Nanobody variants against a Leifsonia phosphoglycerate mutase

Our target is phosphoglycerate mutase from Leifsonia, or possibly one domain of it: MTSSPTRFLLVRHGETDWNRQGRVQGHTDIPLNDLGRAQALAAADVLSSAEPTRIIASPLGRAAETAAIITEAIGGPAVETEADFIEMQYGEAEGAVWQDIRHLYSDGVVPGAEARPAVLERSTAALRRLAAESTGTVIVASHGGVINGLTRHTTSPDEFPGSADNGSITEFAVSGSDIRFVGRTRIDAAVNVEA

Our starting nanobody, numbered sequentially along its chain, is: QVQLVESGGGLVQAGGSLTLSCVASGRTSSIVVTGWFRQAPGKEREFVAAIGGTRGVTNYADSVKGRFTISRDDAKNTVYLQMNSLKPEETAVYYCAAFVLLRSGGNNEIKIYWGQGTQVTVSS

Backbone model:
């Protein structure tokens, strides 16, 4: 039996206060801020025609709430939790403003952080497993580290669309072991708090 | 381009009610979500309520659930915020925001447009 590729729509969770502050989050569980909830609702509208068979979230609250907003808005299925879509652990860097500390890690090593190949391995394995278990379209609420790793893995440098913004939607098509980048809907993260 | 004009702000006693309006013009068919935000003096702008999609799905900040209602009239390109049982701490400038989907050959973008704001003052 030949099957169509499974369509995966990966949503980077909405903004948190640490995103706005440029602070590294990793496994530190910072909730959505108000703009983040609005971003999730806007993503839901874009996803309103997707007719997903499953909606899956990272166990972190910011991703779970993003998925919950989406499924309520589109009348979708109950949100499932998948640990393999959790953000990269950033070890001792968590909580710091990245621009202030990045010079301390010029060799790319942050004590206690997860290795980027390990993030890619668990996320690709999850996509392949879910594709074998699912039909049609699957929505996944996840994180920048996961989504950017998958996107870099599935594009050439010339095709890479840049880092995923909060609330953006990145599409992959999965057939067997093949994972193909399809496209992205970006979202403007700007909030004019001084107007 | 989308332009937003808020109205309906003013002075009201605590426990009172106000209705805010946001009239959109320009490429209004590209609006996916319209929402209300507010900013009190010395504080960051915070989310209040949003409405979006063909179903008119709503979302509210926890602090206003049960007291505020967002609705829309698509024929008039207008979104309303009914604010009941107003509290003094809800004194703020209220801003309308439109989340607009811009399509560009597979590189889609949701852009946010803001109104000028309308002052709401709740006296004790």
């Amino acid at each position: 039996m030949t099957s169509s590729p499974t369509r995966f729509l990966l949503v980077r969770h909405g903004e948190t206060d640490w995103n706005r502050q440029g602070r590294v989050q990793g496994h530190t569980d910072i909730p959505l801020n108000d703009l983040g909830r609005a971003q999730a609702l806007a993503a839901a509208d874009v996803l309103s025609s997707a007719e997903p068979t499953r909606i899956i979230a990272s166990p972190l609250g910011r991703a779970a709430e993003t998925a919950a907003i989406i499924t309520e808005a589109i009348g979708g299925p109950a949100v499932e939790t998948e640990a393999d879509f959790i953000e990269m652990q950033y070890g001792e860097a968590e909580g710091a403003v990245w621009q202030d500390i990045r010079h301390l890690y010029s060799d790319g090593v942050v004590p206690g952080a997860e290795a980027r190949p390990a993030v890619l391995e668990r996320s690709t394995a999850a996509l392949r497993r879910l594709a074998a278990e699912s039909t049609g379209t699957v929505i996944v609420a996840s994180h920048g580290g996961v989504i950017n790793g998958l996107t870099r893995h599935t594009t050439s440098p010339d095709e890479f669309p840049g880092s995923a913004d909060n609330g953006s939607i990145t599409e992959f098509a999965v057939s067997g072991s093949d994972i193909r980048f399809v496209g992205r809907t970006r979202i403007d993260a700007a909030v004019n708090v001084e107007a | 381009q989308v332009q937003l004009v808020e109205s309906g702000g003013g002075l009201v006693q605590a426990g009172g009610s106000l209705t805010l309006s946001c009239v959109a013009s320009g490429r209004t068919s590209s609006i996916v979500v319209t929402g209300w935000f507010r900013q009190a003096p010395g504080k960051e702008r915070e989310f209040v309520a949003a409405i979006g999609g063909t179903r008119g799905v709503t979302n509210y900040a926890d602090s206003v659930k049960g007291r505020f209602t967002i609705s829309r009239d698509d024929a008039k390109n207008t979104v309303y915020l009914q604010m009941n049982s107003l509290k003094p701490e809800e004194t703020a400038v209220y801003y309308c925001a439109a989340f607009v989907l811009l399509r560009s050959g597979g590189n889609n973008e949701i852009k946010i447009y803001w109104g000028q704001g309308t002052q709401v003052t709740v006296s004790s």

Nothing here is measured in a lab; every structure and outcome is a computed prediction.

We begin with V33N and N59W together. In the binder's CDR1, V33 rests against target L41 and A42, while N59 in CDR2 grazes target R37 and L41. The variant underperforms the starting design badly in silico, with no reliable binding pose. A polar amide may suit that greasy patch poorly, or tryptophan may be too bulky, but we cannot separate the mutations. The starting design remains the incumbent, our best so far.

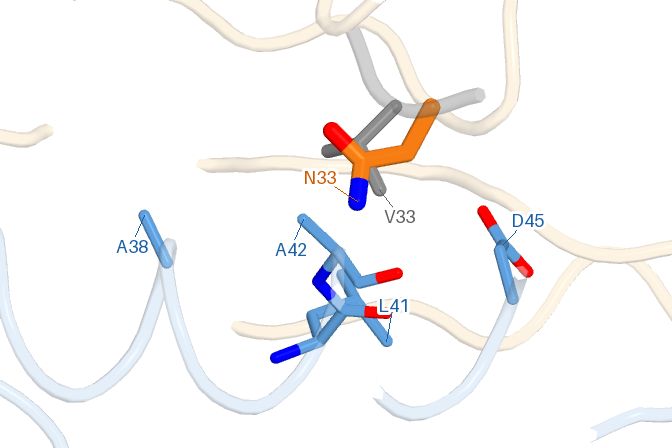
V33N near target A38, L41, A42 and D45, with the old side chain gray, the new one orange and target residues blue. The close-ups each come from a single predicted structure, whose polar contacts are dashed; the description keeps to bonds found in a majority of the models.

Next is I112Y, in CDR3, where the isoleucine's backbone hydrogen-bonds to target D188. This mutation is predicted to impair binding severely, and the complex cannot be modelled with confidence. Tyrosine has the same backbone, so perhaps its larger ring fits poorly beside this target loop.

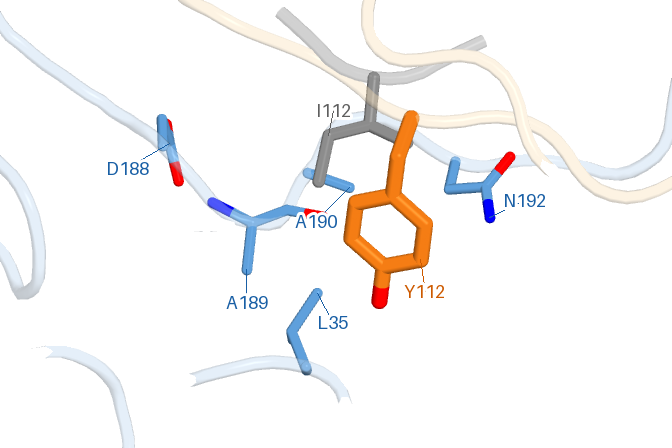
I112Y with target L35, D188, A189, A190 and N192.

V32H changes a CDR1 valine that lies against target A42 and D45. In silico, it underperforms the incumbent. Histidine hydrogen-bonds to D45 but gives up A42. Elsewhere, binder E109 gains contact with target D188, and binder R45 loses target V193. The new hydrogen bond apparently does not repay the lost nonpolar packing.

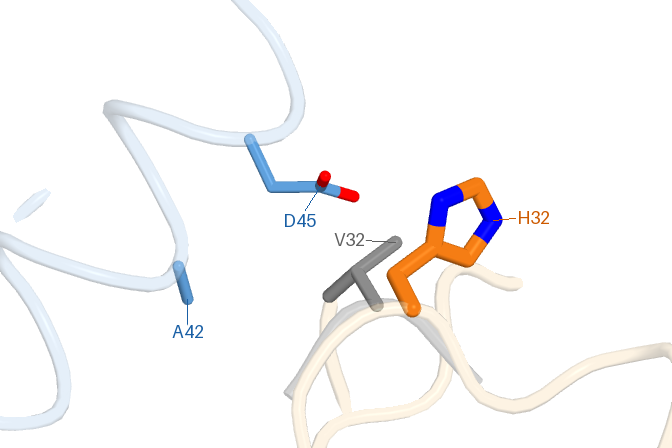
V32H beside target A42 and D45.

Now take F99N, which replaces a CDR3 phenylalanine touching target A42. Predicted binding is greatly impaired, and no dependable pose emerges. A small polar amide probably cannot fill the space the ring occupies against the helix.

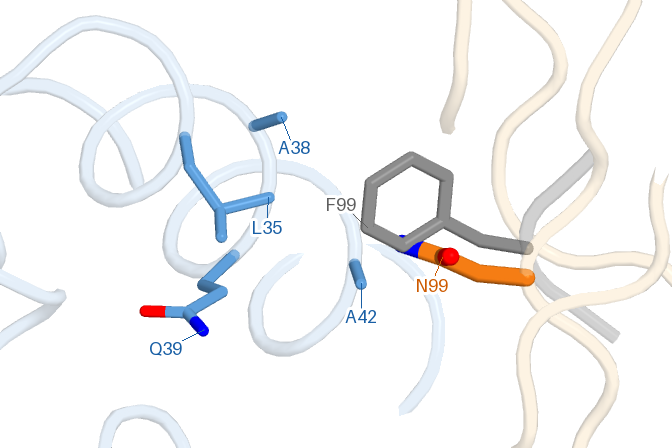
F99N with target L35, A38, Q39 and A42.

R55A and V57P come together in CDR2. R55 only brushes target A73 and I74, and V57 sits against target L41 and A73. The variant performs about level with the incumbent in silico, so we leave it behind. Alanine makes no consistent contact, while proline keeps the valine's partners, suggesting that another compact nonpolar residue can do that job.

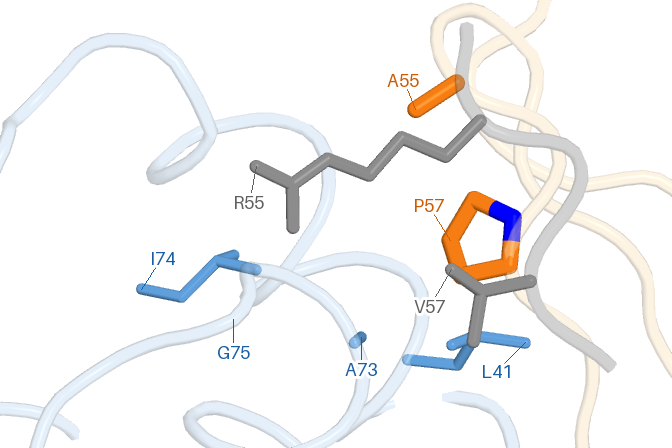
V57P and R55A near target L41, A73, I74 and G75.

Another pairing is G52S with K111D. G52, in CDR2, hardly reaches target D45, and K111, in CDR3, leans on target D188. Predicted binding is essentially unchanged, and the incumbent stays. Serine meets target L41, but aspartate puts its negative charge near D188. Binder T54 takes over from G53 in hydrogen-bonding to D45, binder Y113 gains target N192, and binder R45 loses V193. Gains and losses may be cancelling.

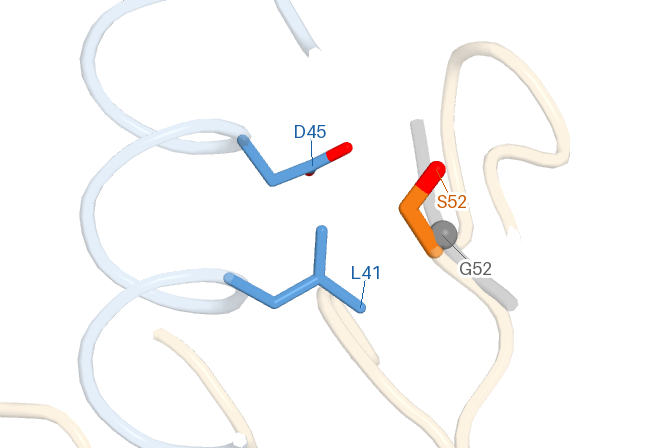
G52S beside target L41 and D45.

With F99Q, we return to the ring that touches target A42. This variant underperforms by a wide margin in silico, again without a trustworthy pose. Glutamine is longer than asparagine, but it likewise lacks the broad nonpolar face this position seems to need.

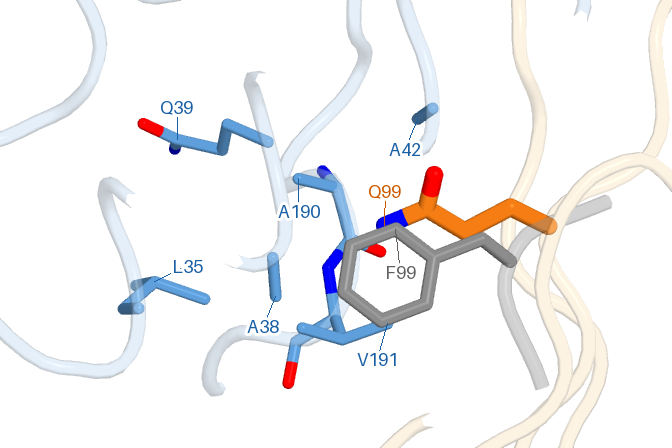
F99Q with target L35, A38, Q39, A42, A190 and V191.

G106D puts a charge on a CDR3 glycine in glancing contact with target R184. The predicted effect on binding is negligible, so we keep glycine. Aspartate only skims target G183 and forms no salt bridge with R184, which may be why it adds so little.

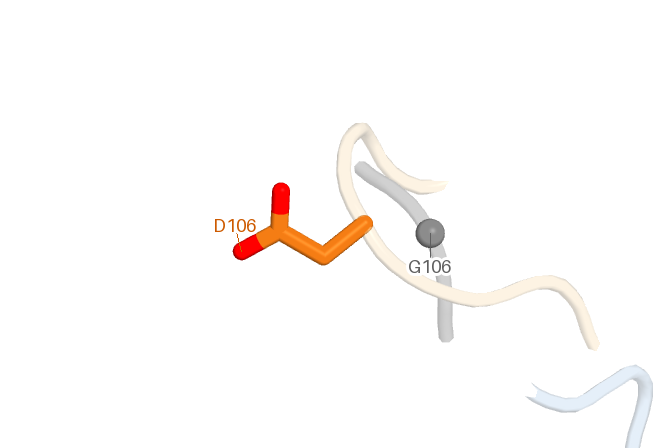
G106D, with no target residue close enough to be drawn.

What about F99A, which trims the side chain facing target A42 to a methyl group? It is predicted to impair binding drastically, leaving no convincing pose. Alanine is nonpolar, so the amides' polarity is probably not the whole story; size seems to matter too.

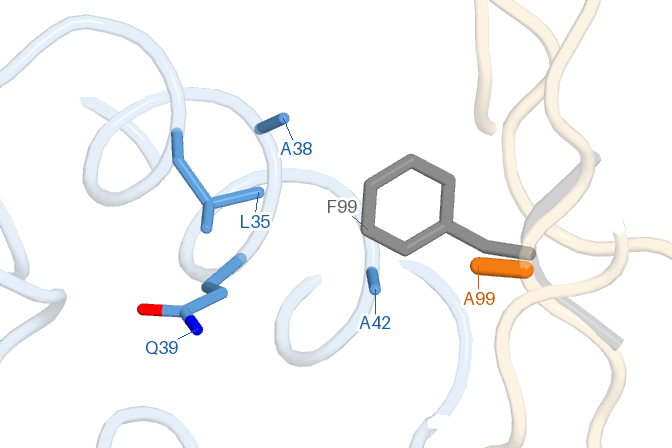
F99A with target L35, A38, Q39 and A42.

F99Y keeps the ring that meets target A42 and adds a hydroxyl. The variant underperforms the incumbent in silico, though less than the smaller replacements do. Tyrosine still contacts A42, so the contacts don't explain the loss. Possibly the hydroxyl is awkward to accommodate.

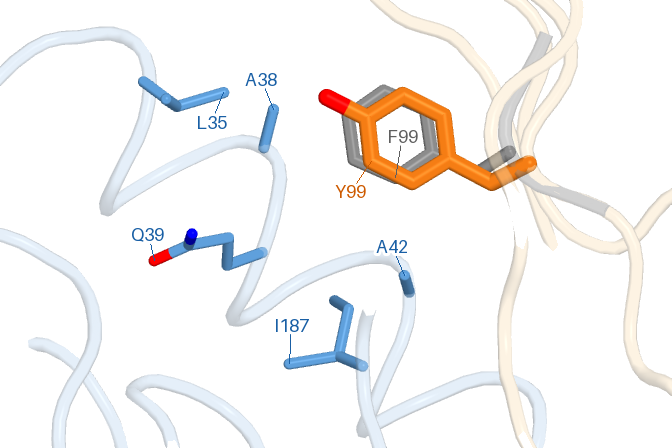
F99Y with target L35, A38, Q39, A42 and I187.

K111L changes the lysine lying against target D188, this time alone. The prediction is that it impairs binding. Leucine scarcely reaches D188; binder I112 picks up target A189, and binder R45 loses V193. Since the variant carrying aspartate here holds level, positive charge may matter less than having a polar side chain, although G52S clouds that comparison.

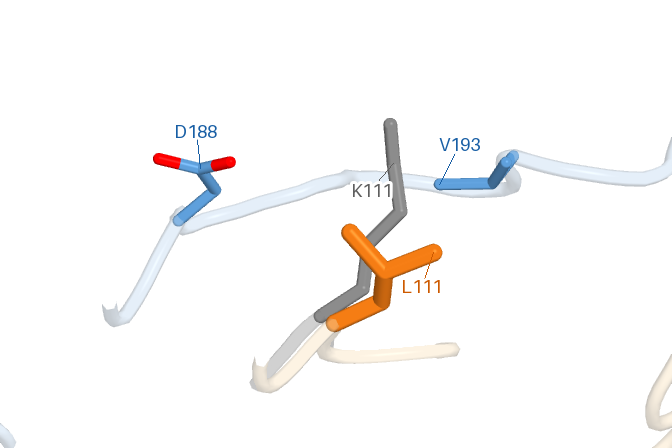
K111L near target D188 and V193.

Consider V33M, at the CDR1 valine resting on target L41 and A42. It outperforms the incumbent by a large margin in silico, and we carry it forward. Methionine keeps those partners and extends to target A38, so a longer, flexible nonpolar chain probably covers this helix face better. Binder D62 also gains a backbone hydrogen bond to target D34 and a salt bridge with target R37. Those gains come even as binder K65 nears the like-charged R37 and binder L101 loses target V46.

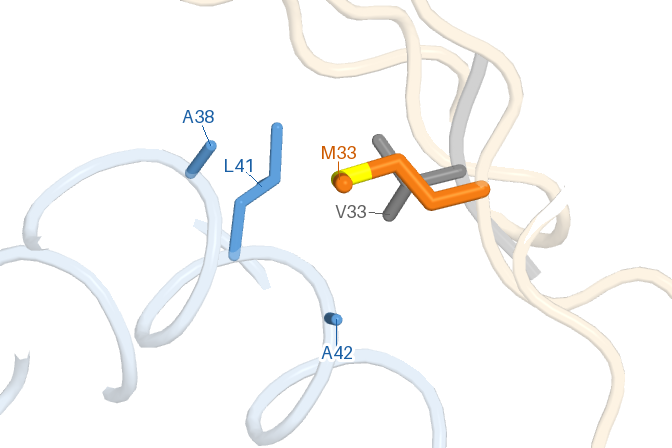
V33M against target A38, L41 and A42.

On this new incumbent, we try N59D with I110H. Binder N59 now touches target R37. I110, in CDR3, nestles among target A42, V46, T185 and I187, while its backbone pairs with target R186 and D188. The variant is predicted to impair binding heavily and yields no credible pose. A polar ring in that largely hydrophobic site is a plausible cause, but the aspartate could also be responsible.

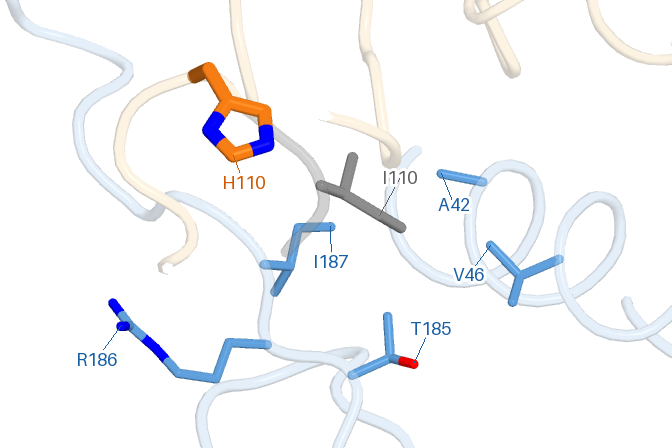
I110H, with the variant laid onto the earlier design's pose, near target A42, V46, T185, R186 and I187.

F99W and G106R both alter CDR3. In the incumbent, F99 only lightly touches target A42 and I187, and the G106 backbone hydrogen-bonds to that of target R184. Together the mutations are predicted to improve binding, and both are kept. Tryptophan settles against A42. Arginine retains the backbone pairing, lies on target F181, and hydrogen-bonds to the backbones of target F181 and V182. Binder F37 and I112 gain target A190, and I112 regains its backbone bond to D188, while binder W114 loses target V191. A larger ring and a longer reach along the strand could both help, but neither is tested alone.

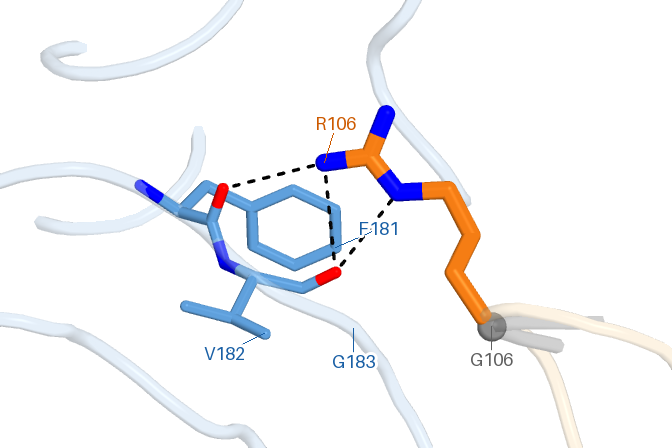
G106R beside target F181, V182 and G183.

Then there is G52T, at a CDR2 glycine that now has no stable contact with the target. This variant outperforms the incumbent in silico and replaces it. Threonine fits against target L41 and D45, and binder T54 hydrogen-bonds to D45 through both backbone and side chain. We see similar contacts with serine, though in a different background and alongside K111D. A small side chain may fill a gap and steady the loop, with threonine's methyl adding packing.

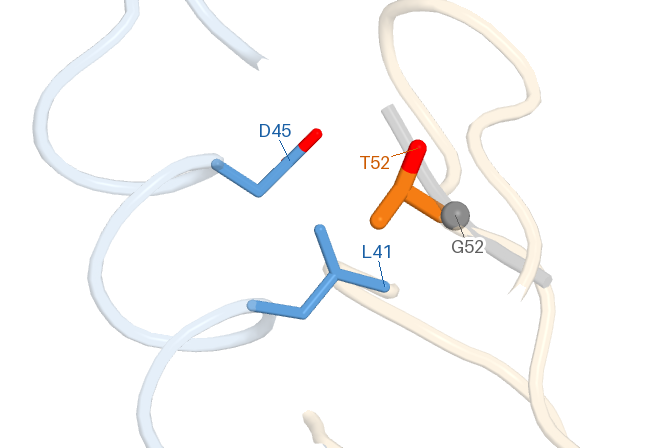
G52T against target L41 and D45.

Our best design overall carries V33M, G52T, F99W and G106R. It far outperforms the starting nanobody in silico, with a confidently modelled interface, and its sequence is: QVQLVESGGGLVQAGGSLTLSCVASGRTSSIVMTGWFRQAPGKEREFVAAITGTRGVTNYADSVKGRFTISRDDAKNTVYLQMNSLKPEETAVYYCAAWVLLRSGRNNEIKIYWGQGTQVTVSS

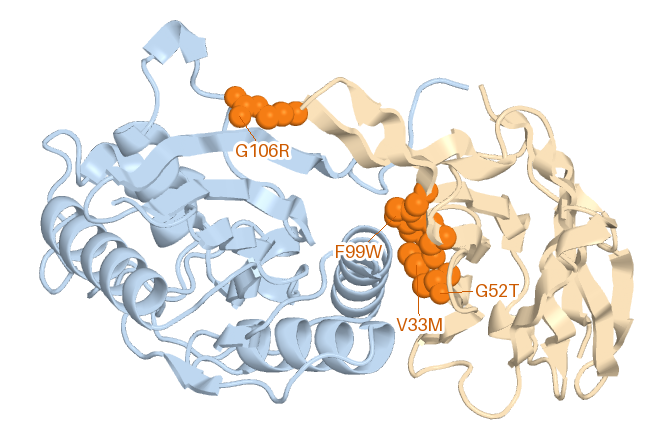
The whole final complex, with the target pale blue, the binder pale orange and side chains that differ from the start as orange spheres.

So what does this target want from a binder? The predictions favor nonpolar coverage of the helix face bearing target A38, L41 and A42. That means a long, flexible side chain at binder position 33, compact ones at 32 and 57, and a large aromatic at 99, either phenylalanine or, at least alongside R106, tryptophan. At the polar margins, binder T52 and T54 engage target D45, and binder D62 pairs with target R37.

They also favor CDR3 running along target residues 184 to 188, held by backbone hydrogen bonds from binder R106, N108, I110 and I112. Isoleucine at 110 bridges that strand and target V46, while binder F37, F47 and W114 add framework packing.

The mutations to avoid, on these predictions, are small or polar replacements at binder position 99, tyrosine at 112, histidine at 32 and leucine at 111. The pairs V33N with N59W and N59D with I110H are also disfavored, though we cannot assign the cost to any one mutation within them.